The target is a bacterial Nar family two-component response regulator, and its binding site is a mostly helical surface flanked by loops.

Target sequence: MPRILIVDDHPIFRVGMEELLNQEEDFSVCAVAADIHSARQALLKTSPDLAIVDISLAHENGLDLVKEITAEVNCIPVLVLSMHDESVWAERAIRSGAKGYVMKKEASETIILAIRNILNGKIHVSTNMMSSLLDKFHKHPDGHGATTAEMLTDREFEVFRLIGQGLSTRKISERMNLGIKTIGTYRDRIKQKLCLKNATELTHRAFLWTEKESFGKYSGDENDQTAPPSNKFPTDF

The starting minibinder has 70 residues: PSLKEIFGQRTLALMDERDRMLSERKAIADANGDDDEDAQAAADAAIDAEINMKMSRLLSAFKSDKRLSQ

Predicted structure:
Amino acid sequence: MPRILIVDDHPIFRVGMEELLNQEEDFSVCAVAADIHSARQALLKTSPDLAIVDISLAHENGLDLVKEITAEVNCIPVLVLSMHDESVWAERAIRSGAKGYVMKKEASETIILAIRNILNGKIHVSTNMMSSLLDKFHKHPDGHGATTAEMLTDREFEVFRLIGQGLSTRKISERMNLGIKTIGTYRDRIKQKLCLKNATELTHRAFLWTEKESFGKYSGDENDQTAPPSNKFPTDF
Amino acid sequence: PSLKEIFGQRTLALMDERDRMLSERKAIADANGDDDEDAQAAADAAIDAEINMKMSRLLSAFKSDKRLSQ
């Protein structure tokens, strides 16, 4: 009987999901954890066959846990849960090694099927997301910055773009007429939205995006050599 | 909708209610400049106790295979 770990910091959802899953006869919940540290302990103590990981853990990035689990030799499959829309986070989850993505608002209908599909070696995402991922992987296996532009607000995107041009936080602060602390907040938001671990990864991702001449559409516009229209500077809020 | 769907929807509604009540309690404390951490923890515990009682009733209804449509 497959054994399931649930990693989620919301106690009501953990209790509800545990009960929902334990009504099934072909698998069971063997452990629950509220944070990454407790999840690591549970992985060692209970040796689950599948982990369900919420990516929005209390000031932590649950995708860091996904990457950790899936980087191990003999790793177990990971199903990601999220309050966020699939279009924003599912690609990042799959690129981190997850085998499926389910929105929490649909979990009661779909999570049991998702678990069964993943235990049978399949990837579980929506048909629309699967098509989108296949298009992106087929054309650009390393991923393109067009998805990045759609995930970021105008101010976040401008900060990301200026990082890719090699500007320091101080220079970005001067260029945008915003405080250094405010730029730091935007950098943290960008790292969260793009699932980047640190400033080095952020800088690398921004440089890669800039090298692709990447103010326009991703992969489908490979012959466009013109400078894209300037993405507008964020409006002051 | 199926019994599992109703249970899931009601679980999420309780999660949202808890988050809203905690956020409102925090906003009131912040607006009043209240920094009494023990009083704030006690208020949050009272919110959690109320929500846990509702969740316990929801769990009982789901385990007994009762209709959850109300």

Two binder helices meet a nonpolar stretch of the target that includes Ile12, Phe13, Val15 and Leu20, bordered by polar His10, Glu19 and Gln23. All structures and binding effects here are computed, not measured. Each variant mutates the parent, the best binder so far, and is compared with it.

On the binder's first helix, Arg18 rests against target Pro11 and Asp19 grazes target His10. What happens with R18Y and D19E together?

The variant greatly underperforms in silico, with no reliable pose, and is dropped. Either the lost positive charge or the longer acid could be responsible.

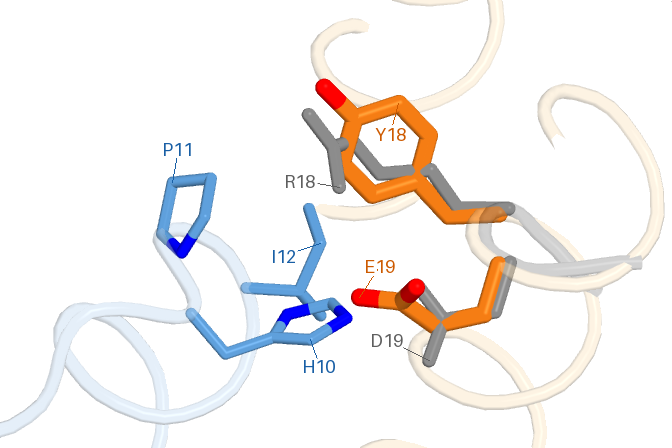
R18Y and D19E overlaid on the parent's pose, with old side chains gray, new ones orange, and target His10, Pro11 and Ile12 blue. The close-ups each come from a single predicted structure, whose polar contacts are dashed; a bond that most other predictions lack is treated as absent in the text.

What about D19N alone, which keeps the size of the side chain near target His10 but removes its charge?

This is computed to be strongly unfavorable, and the binder's placement becomes uncertain. So light a contact hardly explains the result, though the charge may matter.

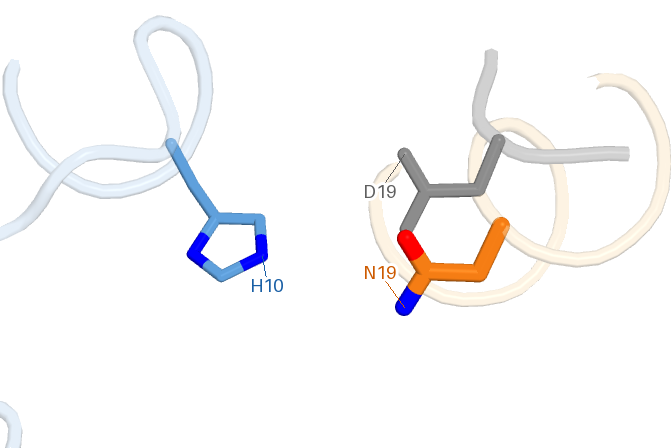
D19N beside target His10.

Binder Leu14, on the first helix, brushes target Ile12, while Leu59, on the second, lies against target Val15 and Glu19. How do L14F and L59E fare?

The pair underperforms badly in silico and yields no dependable complex. An acid beside target Glu19 plausibly brings repulsion, but the added ring could also contribute.

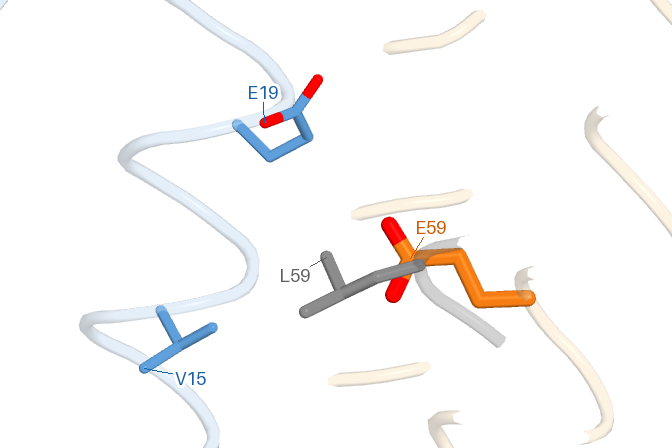
L59E overlaid on the parent's pose, with target Val15 and Glu19.

Phe7, on the binder's first helix, covers target Gly16, Glu19 and Leu20. What does F7T do?

It is computed to be highly unfavorable, leaving no clear pose. Glycine offers a flat spot where a ring can lie, and threonine is probably too short to cover it.

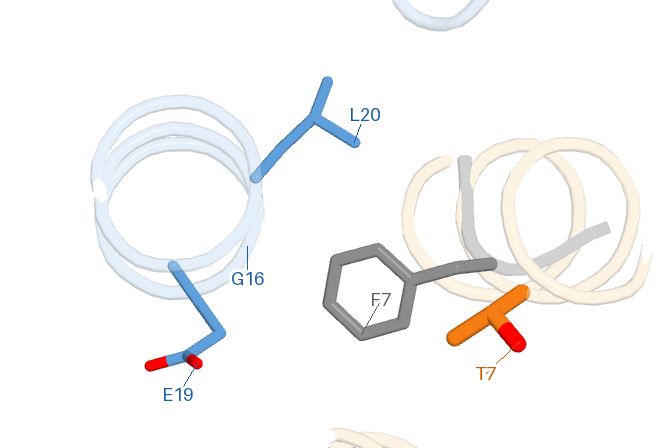
F7T on the parent's pose, facing target Gly16, Glu19 and Leu20.

The binder's first helix sets Leu12 against target Phe13, Lys104 and Lys105, and its second sets Met55 against target Ile12 and Val15. What follows from L12Q with M55A?

In silico the variant underperforms by a wide margin and cannot be placed reliably. Both mutations remove nonpolar surface, a likely cause, though their effects cannot be separated.

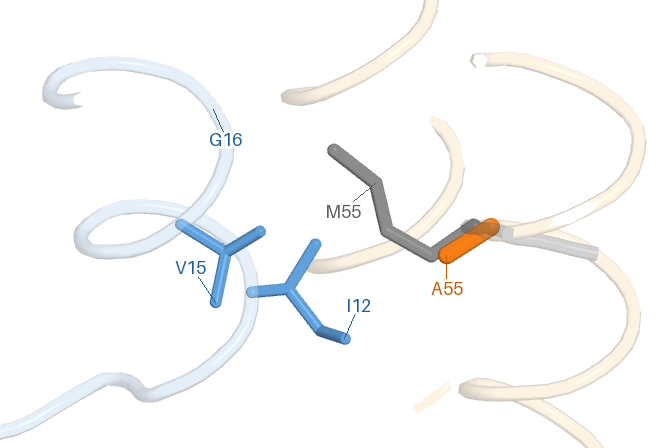
M55A on the parent's pose, near target Ile12, Val15 and Gly16.

Binder Met15, on the first helix, sits among target His10, Ile12 and Met83. How does an aromatic ring, M15F, compare?

The mutation is computed to be very unfavorable, and no trustworthy pose emerges. A rigid ring may not fit where flexible methionine does.

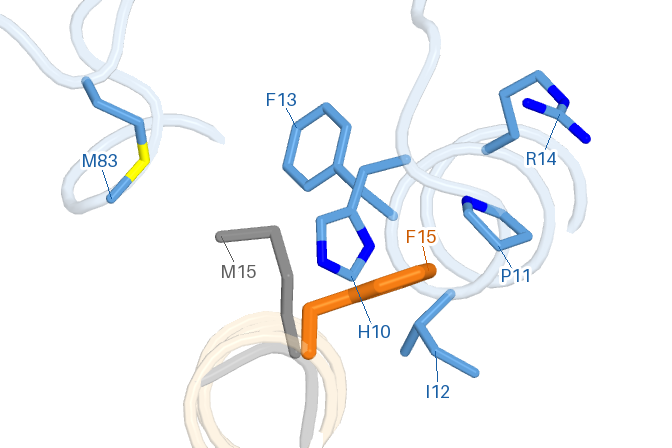
M15F on the parent's pose, among target His10, Pro11, Ile12, Phe13, Arg14 and Met83.

And M15L, which offers those same target residues a more compact nonpolar side chain?

It too greatly underperforms in silico, without a settled pose. Shape seems to matter here beyond hydrophobicity alone.

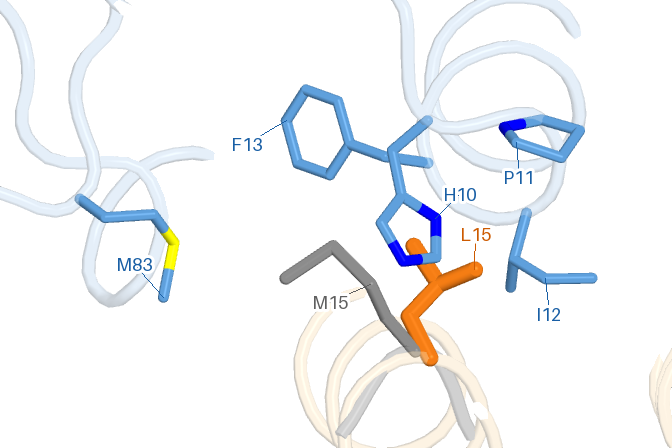
M15L on the parent's pose, among target His10, Pro11, Ile12, Phe13 and Met83.

On the binder's second helix, Phe62 touches target Glu19, Leu20 and Gln23, and Lys63 touches that same glutamate. What comes of F62K with K63H?

Together they are computed to be strongly unfavorable, and the complex is poorly defined. Losing the ring's packing may contribute, but neither mutation is tested alone. The starting design remains the parent.

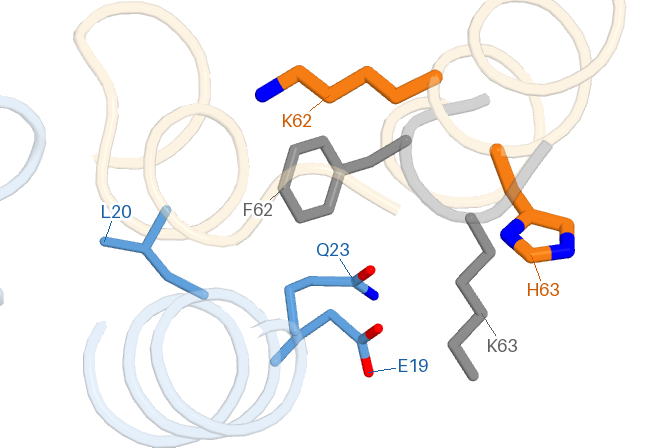
F62K and K63H on the parent's pose, with target Glu19, Leu20 and Gln23.

Gly8, on the binder's first helix, only skims target Ser108. What happens when G8Y puts a large side chain there?

The variant far outperforms the parent in silico and replaces it. Tyr8 nestles among target Phe13, Met17, Leu20, Ser108 and Ile111, and hydrogen bonds to the backbone of target Lys104. It apparently fills an empty, largely nonpolar pocket while satisfying its hydroxyl.

Nearby, binder Glu5 leaves the like-charged target Glu109 to touch Ala107 and hydrogen bond with Ser108, which may also help. Binder Lys4 loses contact with target Ile112.

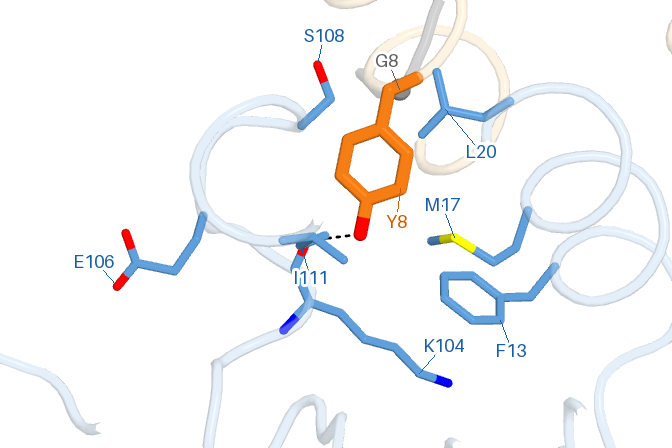
G8Y with target Phe13, Met17, Leu20, Lys104, Glu106, Ser108 and Ile111.

Lys66, on the binder's second helix, has no lasting contact with the target. Does K66N change anything?

The computed effect is about neutral, so the mutation is not kept. Asn66 hydrogen bonds to target Gln23, but such a bond may merely replace one with water.

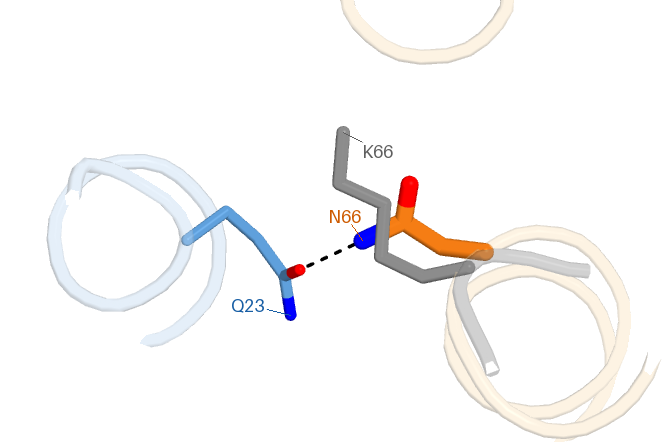
K66N beside target Gln23.

Binder Phe62 now lies against target Glu19 and Gln23. How does a more polar ring, F62H, perform?

It roughly matches the parent in silico and is not adopted. His62 keeps both contacts and hydrogen bonds to target Gln23, suggesting that either ring serves. Elsewhere, binder Leu14 gains packing against target Ile12, while binder Phe7 loses target Leu20.

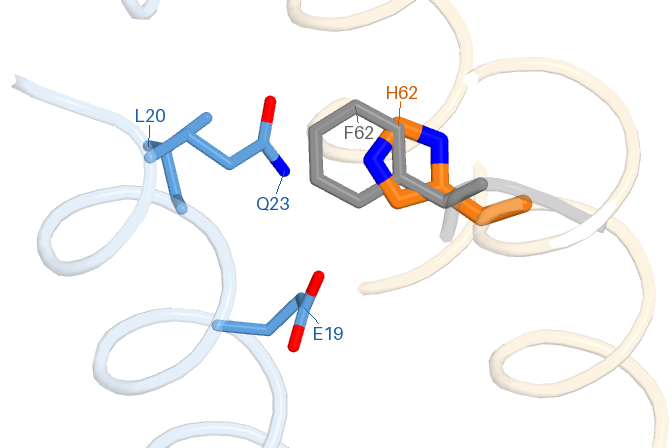
F62H with target Glu19, Leu20 and Gln23.

Binder Phe7 still covers target Gly16, Glu19 and Leu20, and binder Leu14 lightly touches target Ile12. What if F7Q removes one ring while L14Y adds another?

The combination is computed to be very unfavorable, with no convincing pose. This agrees with a need for the ring at position 7, although Tyr14 may carry its own cost.

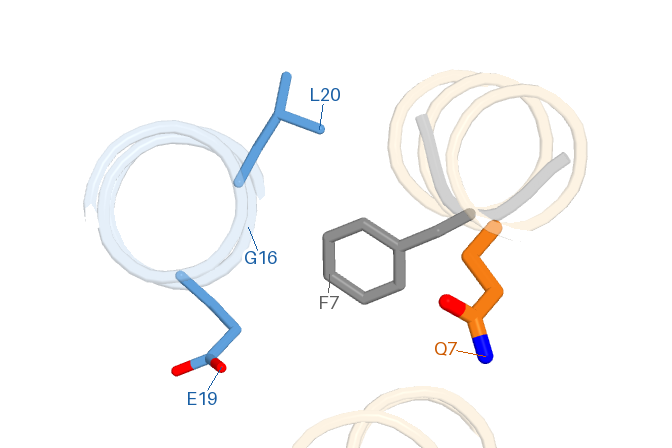
F7Q on the parent's pose, facing target Gly16, Glu19 and Leu20.

Binder Lys66 still lacks a regular partner on the target. What does a nonpolar replacement, K66M, bring?

This variant outperforms in silico and becomes the parent. Met66 lies against target Gln23, and binder Leu14 settles onto target Ile12. An uncharged chain probably leaves water more readily than lysine to make such a contact.

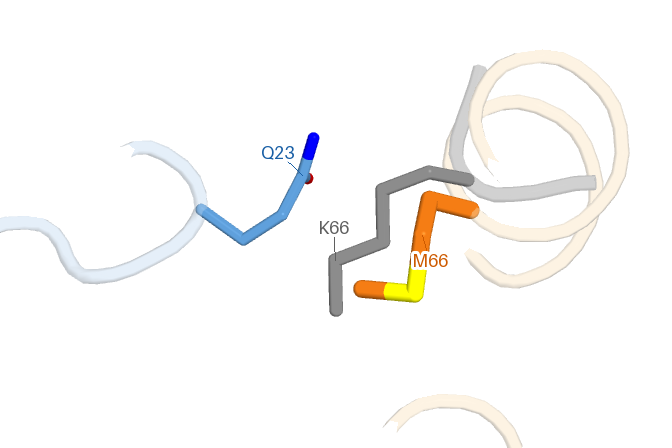
K66M beside target Gln23.

Binder Lys63 now forms a salt bridge with target Glu19, while binder Phe7 keeps its place over target Gly16, Glu19 and Leu20. How do F7L and K63G turn out?

They underperform severely in silico, leaving the pose unresolved. Leucine may be a poor substitute for a flat ring, while glycine cannot form the salt bridge and tends to loosen helices. Either could explain the result.

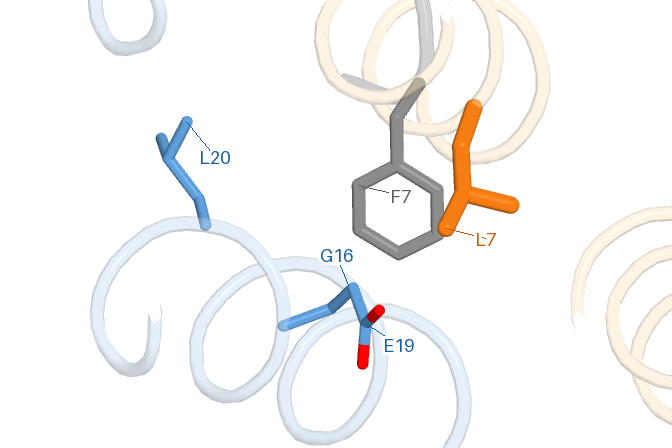
F7L with target Gly16, Glu19 and Leu20.

Binder Met66 rests on target Gln23. What is the effect of M66Q, similar in length but polar?

It is computed to be unfavorable, so methionine stays. Gln66 makes no persistent contact, and binder Leu14 loses its packing against target Ile12. Together with the asparagine result, this suggests that nonpolar packing is worth more here than an amide.

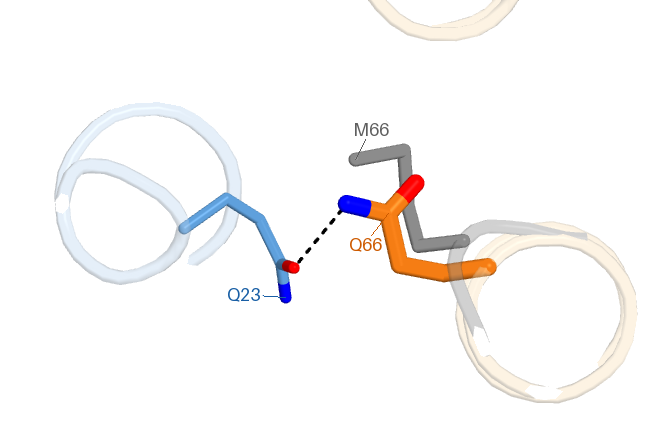
M66Q beside target Gln23.

Lys4, on the binder's first helix, touches target Leu20 and forms a salt bridge with target Glu24. Binder Phe62 meets target Glu19 and Gln23. Where do K4I and F62N lead?

The variant greatly underperforms in silico and is set aside. Ile4 contacts target Glu19, Leu20 and Gln23 but gives up the salt bridge, and Asn62 scarcely reaches target Glu19. Binder Glu5 trades its hydrogen bonds to target Ser108 for simple contact and leaves target Ala107, while binder Tyr8 gains target Gly16 and Ala107. The new packing seemingly cannot repay the lost polar bonds and ring.

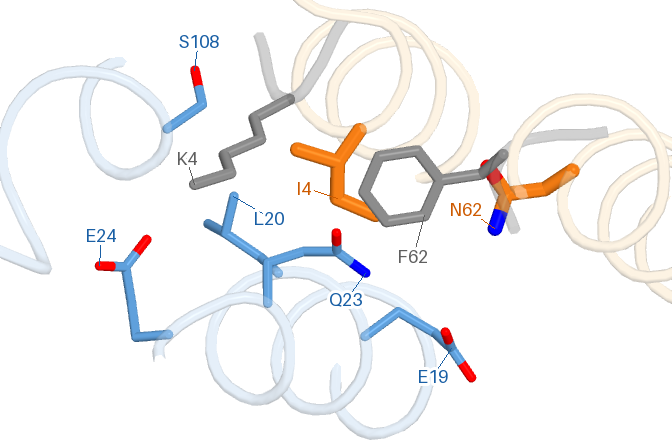
K4I and F62N with target Glu19, Leu20, Gln23, Glu24 and Ser108.

Binder Met15 now touches target His10, Ile12 and Phe13, and binder Lys63 pairs with target Glu19. What do M15T and K63R do together?

The pair is computed to be favorable, and both are kept. Thr15 touches target His10 and hydrogen bonds to the backbone of target Phe13. Arg63 preserves the salt bridge, and binder Leu12 gains contact with target Lys104. Threonine's hydroxyl may offer what phenylalanine and leucine cannot, but their variants have a different parent, and arginine could share the credit.

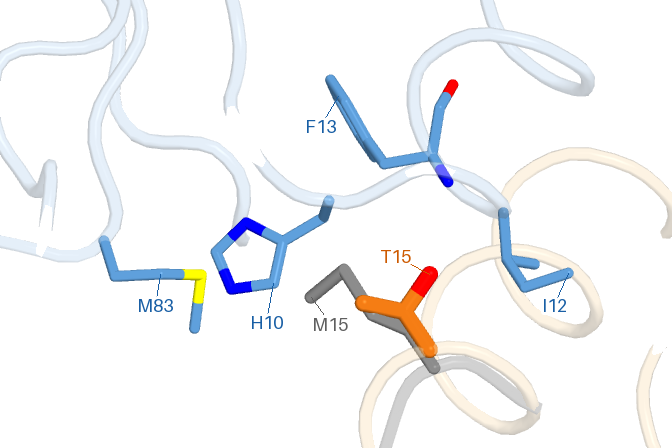
M15T with target His10, Ile12, Phe13 and Met83.

The best design overall carries G8Y, M15T, K63R and K66M, and far outperforms the start in silico, with a confidently predicted interface.

Its sequence is: PSLKEIFYQRTLALTDERDRMLSERKAIADANGDDDEDAQAAADAAIDAEINMKMSRLLSAFRSDMRLSQ

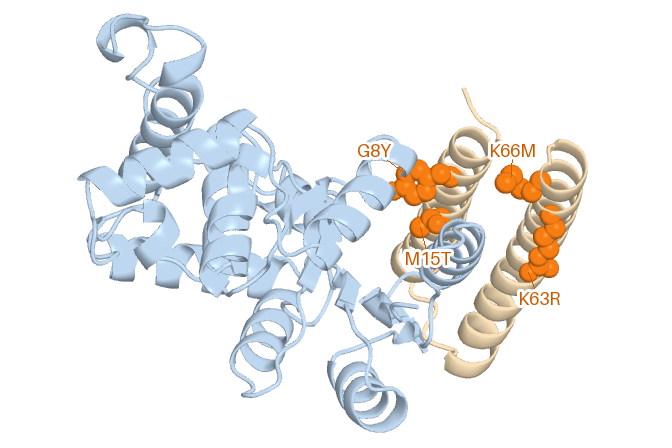
The whole final complex, with the target pale blue, the binder pale orange, and side chains that differ from the start as orange spheres.

Against this target, the predictions favor neighboring rings on the binder's first helix: Phe7 over target Gly16, and Tyr8 in the pocket lined by target Phe13, Met17 and Ile111. Around them they favor keeping the binder's nonpolar Leu12, Met55 and Leu59, with phenylalanine or histidine at position 62 and methionine at 66 beside target Gln23.

The favored polar contacts join binder Lys4 to target Glu24, binder Glu5 to target Ser108, and binder Asp19 to target His10. Binder Thr15 and Arg63, which reach the target's backbone and Glu19 respectively, are supported only as a pair.

The predictions argue against shrinking binder Phe7, neutralizing Asp19, or placing phenylalanine or leucine at position 15. Less certainly, because the evidence comes from paired mutations, they discourage an acid at 59, a side chain without a ring at 62, and giving up either salt bridge.